Researcher: The target is a RING-type E3 ubiquitin transferase from Prunus, possibly just one domain of it: MKEEIKARALKKEWDLLIKDYNVCVAFLLVLSNSAEEAAVREPLDQAAVLLRPKPASKASVEALEKLVFDGEVDYQCVVCMEEIVRGDQVTCLPCSHVFHGNCVVKWLKLSHTCPVCRFKLPTE

The starting design is a 66-residue minibinder: SRIAKLLRENKESNRGISELIKEPDKKMEEGEPTDEEIEEMIKEVRKKIKEMKKLNVELFEELVNQ

The two are predicted to dock like this:
């Protein structure tokens, strides 16, 4: 009984860790494509062109829901990797992921996608 | 350039974590590792992910400020 509960907790902890890693990989992919934007003028790879990040429209960023965070402890802003604490002003994307307001605005200038799940906002 | 250096460091960090998680993931499916072995691998992987997160933030800040 105790051994089965511990094994399930360890597996759950491992699965969350891998999910967290996959978010970091997706974040790096956006950064990598943004960094390569200035290097090559000739698009030789259609996948690279399609993955080239575009900023979200100013209107869509301005329309995002803003609120005061009143959620669980240990919630982290994926953009800056700092914790979001109760009382922080945060911005919520339509996919329900939450970030520090200034962090997500800076991210959306590089890419119109949610840093966690890649939900797409309108572009200009 | 600093952006190119940070990008290389980030990609190397990612590769290292990818290799590190390959064996424990397979062993968990087979049911062989002890709870203590799993805990140790979780600690090591968590440490490496924390390092990758720092590199990601540094690269992001350089791109935003260029």
């Amino acid at each position: 009984m105790k051994e089965e509960i511990k094994a399930r907790a360890l597996k759950k902890e491992w699965d969350l860790l891998i999910k967290d890693y996959n978010v970091c990989v997706a974040f790096l992919l956006v950064l990598s494509n943004s960094a390569e934007e200035a290097a090559v003028r000739e698009p030789l790879d259609q996948a690279a062109v399609l993955l080239r990040p575009k900023p979200a429209s100013k209107a869509s960023v301005e329309a995002l829901e803003k609120l005061v965070f009143d959620g669980e402890v240990d919630y982290q802003c994926v953009v800056c990797m700092e914790e979001i604490v109760r009382g922080d002003q945060v911005t919520c994307l339509p996919c329900s992921h939450v970030f520090h307001g200034n962090c997500v605005v800076k991210w959306l200038k590089l890419s119109h996608t949610c840093p966690v799940c890649r939900f797409k906002l309108p572009t200009e | 350039s600093r952006i190119a250096k940070l990008l290389r460091e980030n990609k190397e960090s990612n590769r290292g974590i990818s290799e590190l998680i390959k064996e424990p993931d397979k062993k968990m499916e087979e049911g062989e590792p002890t709870d203590e072995e799993i805990e140790e691998m979780i600690k090591e992987v968590r440490k490496k992910i924390k390092e990758m997160k720092k590199l990601n933030v540094e690269l992001f800040e350089e791109l935003v400020n260029q």

Where does it sit?

Modeller: Its two helices lie along a target helix bearing Leu10, Trp14, Leu17, Tyr21, Cys24 and Leu28. The second also reaches the target's Val79 to Met81 loop and a patch around Trp107. All structures and outcomes here are computed, and none is confirmed by experiment.

Researcher: Take I17W+I38T. Binder Ile17 rests on target Tyr21, and binder Ile38 on target Leu10. How does binding change?

Modeller: It is predicted to erode sharply, so the starting design remains the current lead. Trp17 hydrogen-bonds to Tyr21 and Thr38 still touches Leu10, but binder Ile21 and Met52 lose contacts. The bulky indole may disturb neighbouring packing, or threonine may be too polar beside a leucine.

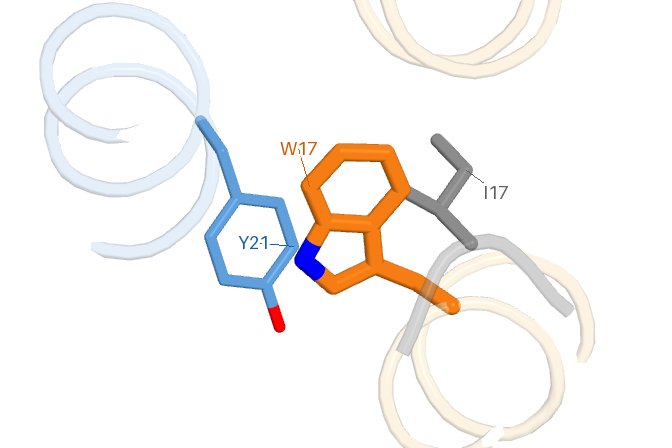
I17W beside target Tyr21, with the old side chain gray, the new one orange and target residues blue. The close-ups each come from a single predicted structure, whose polar contacts are dashed; the discussion ignores those that don't recur across predictions.

Researcher: In M52F+L63I, binder Met52 lies against target Tyr21, Cys24, Val25 and Leu28, and binder Leu63 against target Leu31, Ser34 and Ala35. Might this variant bind more poorly?

Modeller: No, it is expected to bind better, and it becomes the current lead. Phe52 packs against Tyr21, Cys24 and Leu28, while Ile63 adds target Leu110. A rigid ring may fill that hydrophobic surface better than flexible methionine, though either substitution could supply the gain.

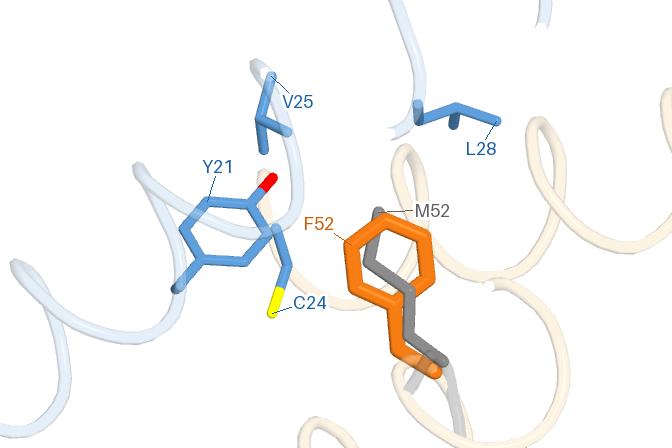
M52F with target Tyr21, Cys24, Val25 and Leu28.

Researcher: Does I38L+F60I improve affinity? Binder Ile38 touches target Leu10, and binder Phe60 sits among target Phe27, Leu31, Val79, Lys106, Trp107 and Leu110.

Modeller: No, predicted affinity drops steeply. Leu38 adds target Trp14, but Ile60 no longer reaches Val79, Lys106 or Trp107, and binder Val57 loses the target loop. Isoleucine probably leaves the pocket underfilled.

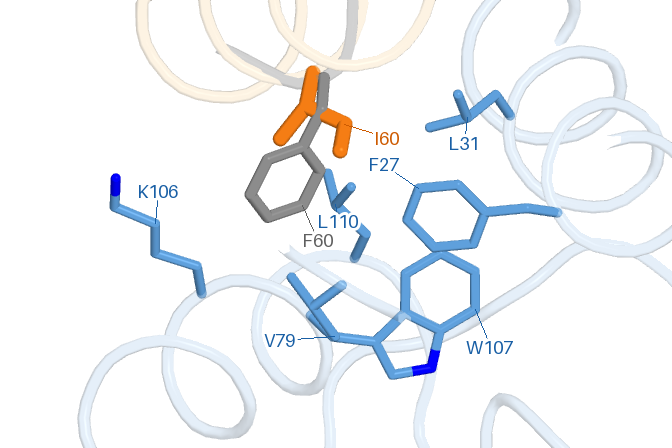
F60I with target Phe27, Leu31, Val79, Lys106, Trp107 and Leu110.

Researcher: M28K+F60W changes that same binder phenylalanine, plus binder Met28, which has no steady target contact in the current lead. What happens to binding?

Modeller: It weakens greatly in the prediction. Lys28 finds no steady partner either. Trp60 keeps target Phe27, Leu31, Lys106 and Trp107 but misses Val79 and Leu110, and binder Val57 again leaves the loop. The larger ring seems unable to settle as phenylalanine does.

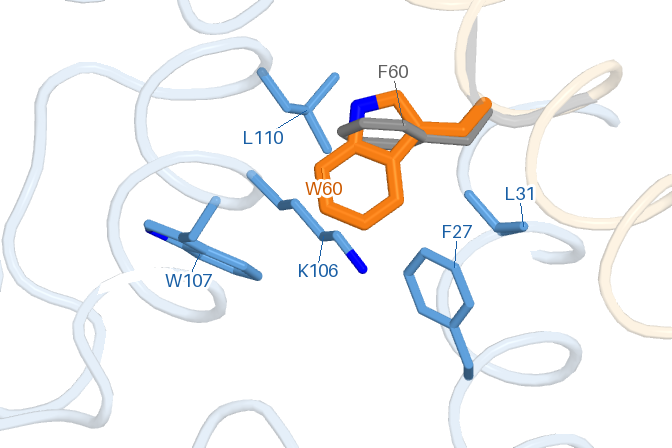
F60W, with the old binder laid onto the new pose, beside target Phe27, Leu31, Lys106, Trp107 and Leu110.

Researcher: Should we expect poorer binding from R46Q+K53T? Binder Arg46 forms a salt bridge with target Glu13 and touches Leu17. Binder Lys53 pairs with target Asp20, hydrogen-bonds to Gln76, and touches Cys24 and Met81.

Modeller: Yes, poorer binding is expected. Gln46 keeps Leu17 and hydrogen-bonds to Glu13, while Thr53 retains only Cys24 and Met81. Losing charge pairing is a plausible cause, but the two salt bridges need not matter equally.

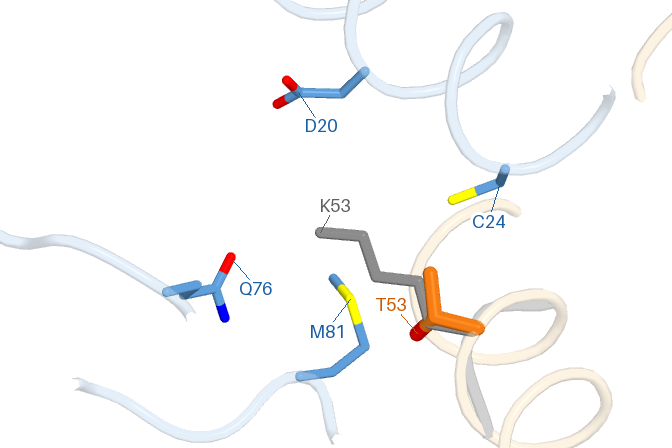
K53T with target Asp20, Cys24, Gln76 and Met81.

Researcher: N10S+K53A replaces that lysine along with binder Asn10, which leans on target Leu28. Is affinity any higher?

Modeller: No, the modelled affinity falls. Ser10 only grazes Leu28, and Ala53 touches just target Met81. Binder Asn56 gains contacts, but binder Val57, Phe60 and Ile63 all give some up. Shortening both side chains may loosen the fit, without showing which is responsible.

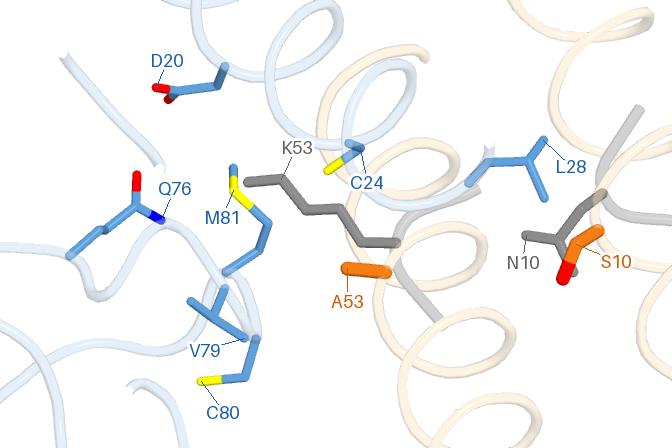
K53A and N10S with target Asp20, Cys24, Leu28, Gln76, Val79, Cys80 and Met81.

Researcher: Consider N10L+F60I, again replacing binder Asn10 on target Leu28 and binder Phe60 in the pocket by target Trp107. How does binding respond?

Modeller: The prediction is far worse, and the binder cannot be placed reliably, so there are no new contacts to interpret. Both variants containing F60I fare badly, which suggests the phenylalanine is an anchor. The effect of binder Leu10 stays unknown.

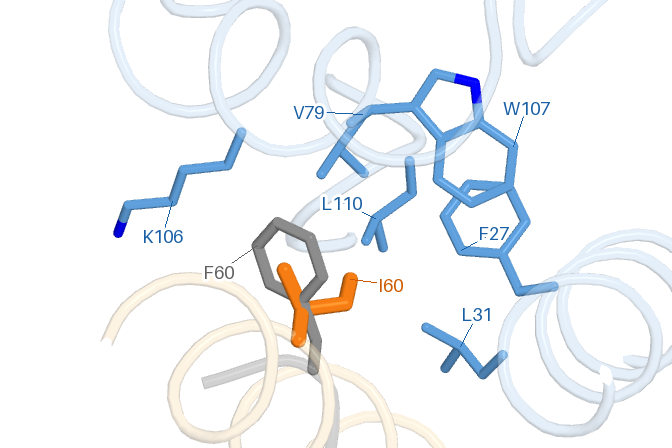
F60I with target Phe27, Leu31, Val79, Lys106, Trp107 and Leu110.

Researcher: For N14D+D25E, binder Asn14 packs against target Tyr21 and hydrogen-bonds to it, including through the backbone. Binder Asp25 just brushes target Trp14. Might binding suffer?

Modeller: No, it is predicted to improve, making this variant the current lead. Asp14 preserves the hydrogen bonding, and Glu25 now packs against Trp14. Glutamate's extra methylene may provide useful reach, and a carboxylate is a good acceptor for a tyrosine hydroxyl. Their contributions cannot be separated.

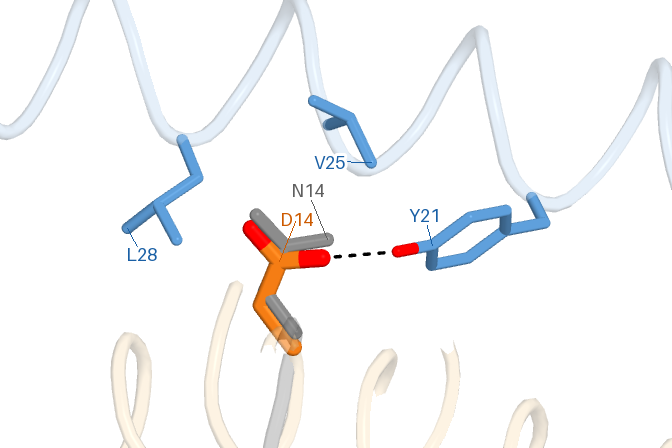
N14D with target Tyr21, Val25 and Leu28.

Researcher: Does S18I+F52I raise affinity? Binder Ser18 hardly meets target Tyr21, while binder Phe52 now covers target Tyr21, Cys24, Val25 and Leu28.

Modeller: No, computed affinity drops. Ile18 remains peripheral, Ile52 holds only Tyr21, and binder Asp14 loses its backbone hydrogen bond. The short, branched isoleucine probably cannot span the surface that the ring covers.

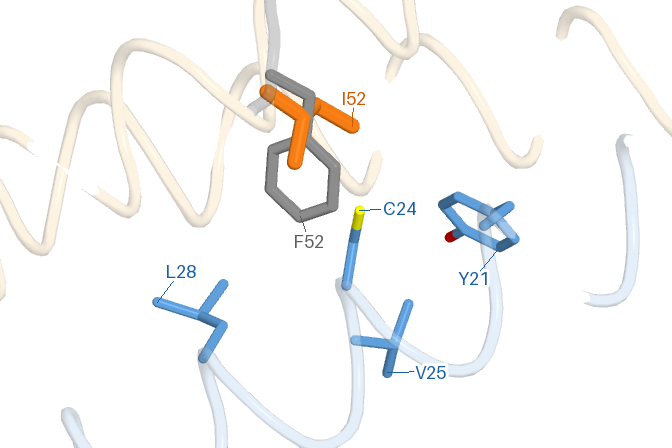
F52I with target Tyr21, Cys24, Val25 and Leu28.

Researcher: In V45I+K53A, binder Val45 touches target Trp14 and Leu17, and binder Lys53 engages target Asp20, Cys24, Gln76 and Met81. What is the effect on binding?

Modeller: The predicted effect is a boost, and this becomes the current lead. Ile45 keeps both partners, and Ala53 only Met81. Binder Ile49 gains target Asp20, while binder Asn56 gains target Leu28 and a hydrogen bond to the Cys24 backbone. The helix may seat more snugly. The lysine's salt bridge appears dispensable here, so the earlier loss with K53A may reflect N10S or the different background.

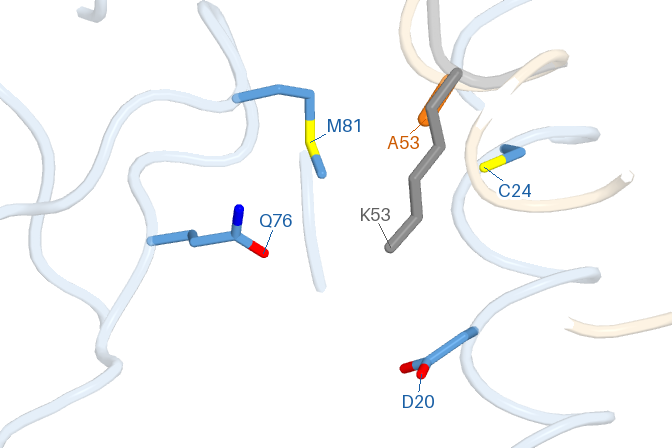
K53A with target Asp20, Cys24, Gln76 and Met81.

Researcher: Would I42N+A53D bind less well? Binder Ile42 lies against target Glu13, Trp14 and Leu17, and binder Ala53 against target Met81.

Modeller: Yes, much poorer binding is expected. Asn42 keeps those neighbours and hydrogen-bonds to Glu13 and the backbone of target Leu10, while Asp53 still touches Met81. Burying an amide among hydrophobic side chains may cost more than those bonds repay, and Asp53 may repel target Asp20.

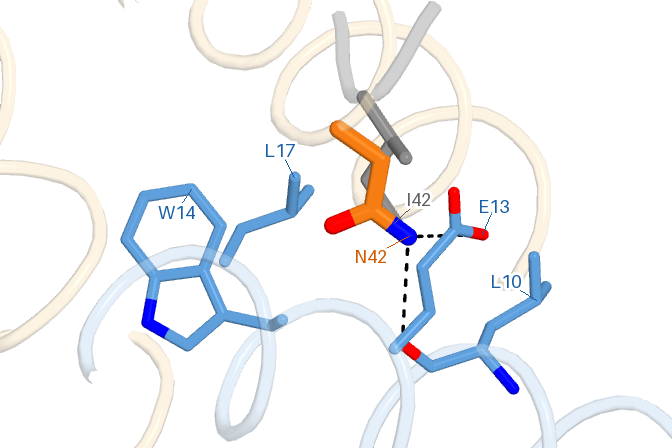
I42N with target Leu10, Glu13, Trp14 and Leu17.

Researcher: Take F52W+N56Y. Binder Phe52 covers the patch from target Tyr21 to Leu28, and binder Asn56 bonds to the target's Cys24 backbone while touching Phe27 and Leu28. Does affinity improve?

Modeller: No, predicted affinity falls sharply, and no trustworthy arrangement of the complex emerges. Enlarging residues one helical turn apart could overcrowd the interface, although there are no contacts to support that reading.

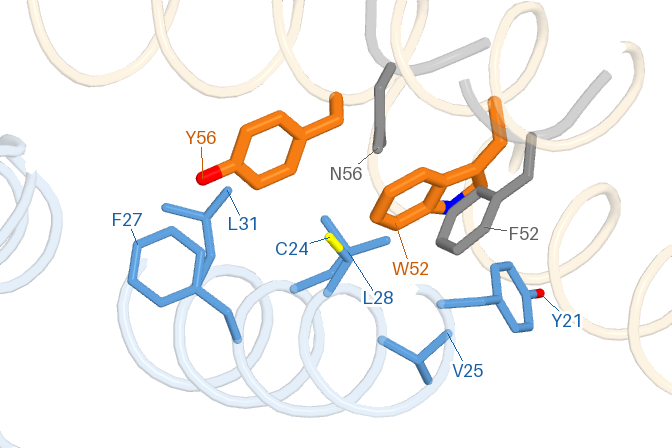
F52W and N56Y with target Tyr21, Cys24, Val25, Phe27, Leu28 and Leu31.

Researcher: D14Q+F52Y alters binder Phe52 on that patch and binder Asp14, which packs and hydrogen-bonds with target Tyr21. How does binding fare?

Modeller: It erodes badly in the model. Gln14 keeps the packing and the backbone bond but loses its other hydrogen bonding to Tyr21. Tyr52 keeps target Tyr21, Cys24 and Leu28 but not Val25. Glutamine may be too long, or the added hydroxyl may be unwelcome on a hydrophobic surface.

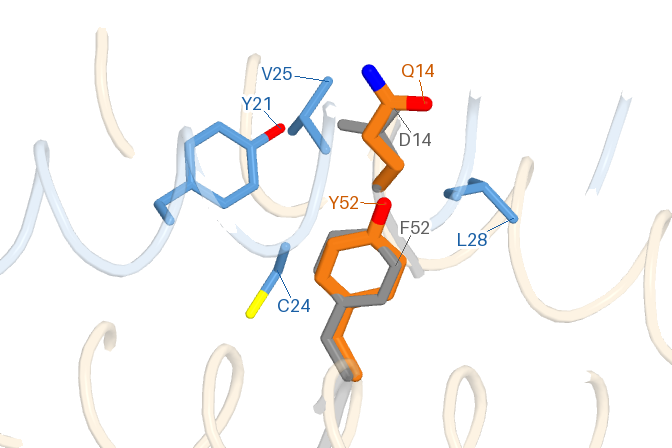
F52Y and D14Q with target Tyr21, Cys24, Val25 and Leu28.

Researcher: Might D14F+I45F weaken binding? Binder Asp14 hydrogen-bonds to target Tyr21, and binder Ile45 rests on target Trp14 and Leu17.

Modeller: Yes, a large loss is predicted. Phe14 packs against target Tyr21 and Val25 without the hydrogen bonds. Phe45 adds target Ile18, but binder Ile21 and Glu25 both lose Trp14. The rings may be trading specific bonds and close packing for poorly fitting bulk.

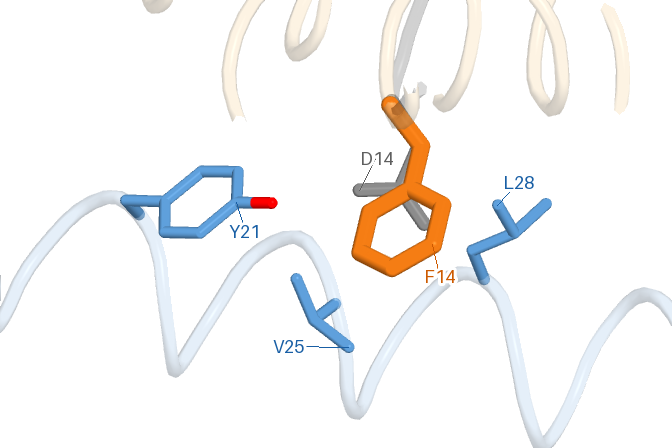
D14F with target Tyr21, Val25 and Leu28.

Researcher: In L7I+I49V, binder Leu7 touches target Ser32, and binder Ile49 touches target Leu17, Asp20 and Tyr21. Is there a gain in affinity?

Modeller: No, modelled affinity is about steady, and the current lead stays. Ile7 only skims target Ser32 and Ala35, while Val49 keeps the same partners. Binder Asn56 loses Leu28 and swaps its hydrogen bond for packing on target Cys24. These conservative substitutions seem to preserve enough of the fit.

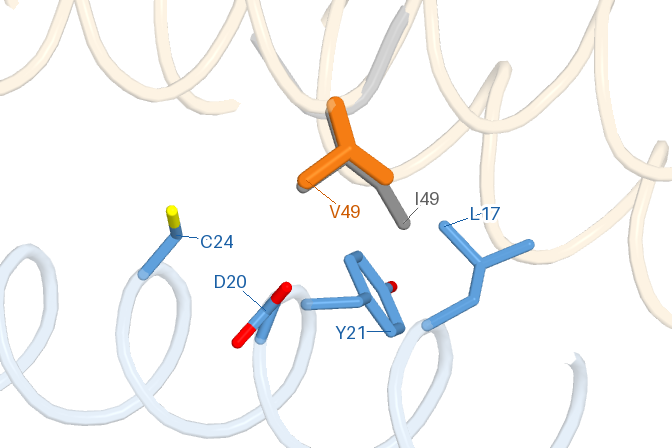
I49V with target Leu17, Asp20, Tyr21 and Cys24.

Researcher: For K11W+R46V, binder Lys11 sits loosely by target Leu28, Ser32 and Glu36. Binder Arg46 pairs with target Glu13 and touches Leu17. What does this do to binding?

Modeller: It is predicted to erode heavily. Trp11 hydrogen-bonds to Ser32 and packs against target Leu28, Leu29, Leu51, Arg52 and Pro53, while Val46 keeps only Leu17. Binder Glu25, Glu39 and Ile49 lose contacts, suggesting a shifted pose. That shift or the missing salt bridge could outweigh the new packing.

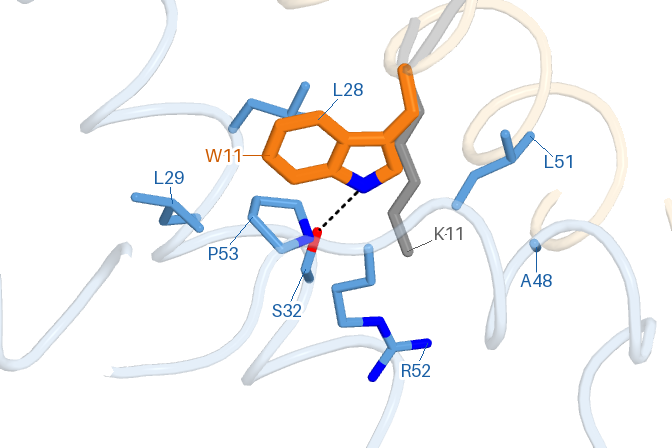
K11W, with the old binder laid onto the new pose, beside target Leu28, Leu29, Ser32, Ala48, Leu51, Arg52 and Pro53.

Researcher: Which design comes out best overall?

Modeller: The one carrying N14D+D25E+V45I+M52F+K53A+L63I, which has a confidently modelled interface and is predicted to bind far better than the start: SRIAKLLRENKESDRGISELIKEPEKKMEEGEPTDEEIEEMIKEIRKKIKEFAKLNVELFEEIVNQ

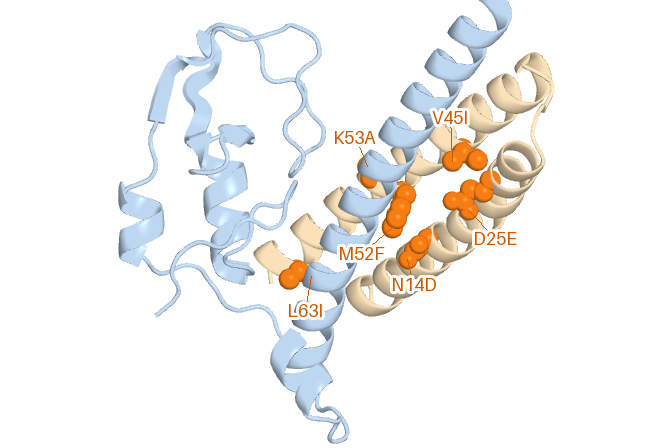
The final complex, with the target pale blue, the binder pale orange and side chains that differ from the start as orange spheres.

Researcher: What does this target want from a binder?

Modeller: The predictions favor a closely fitted hydrophobic stripe, though paired substitutions make each position's role an inference. Binder Phe60 suits the pocket by target Phe27 and Trp107, and binder Phe52 suits the surface from target Tyr21 to Leu28. Aliphatic side chains at binder positions 42, 45 and 49 cover the target's Trp14 to Tyr21 stretch, with binder Ile63 reaching target Leu110.

Among polar contacts, they favor binder Asp14 bonding to target Tyr21 and binder Arg46 pairing with target Glu13. Binder Glu25 can rest on target Trp14, and alanine can suffice at binder position 53.

They argue against replacing either phenylalanine, adding large rings at binder positions 11, 14, 17, 45 or 56, burying a polar group at 42, or placing an acid near target Asp20. Extra contacts do not reliably help when the surrounding fit is disturbed.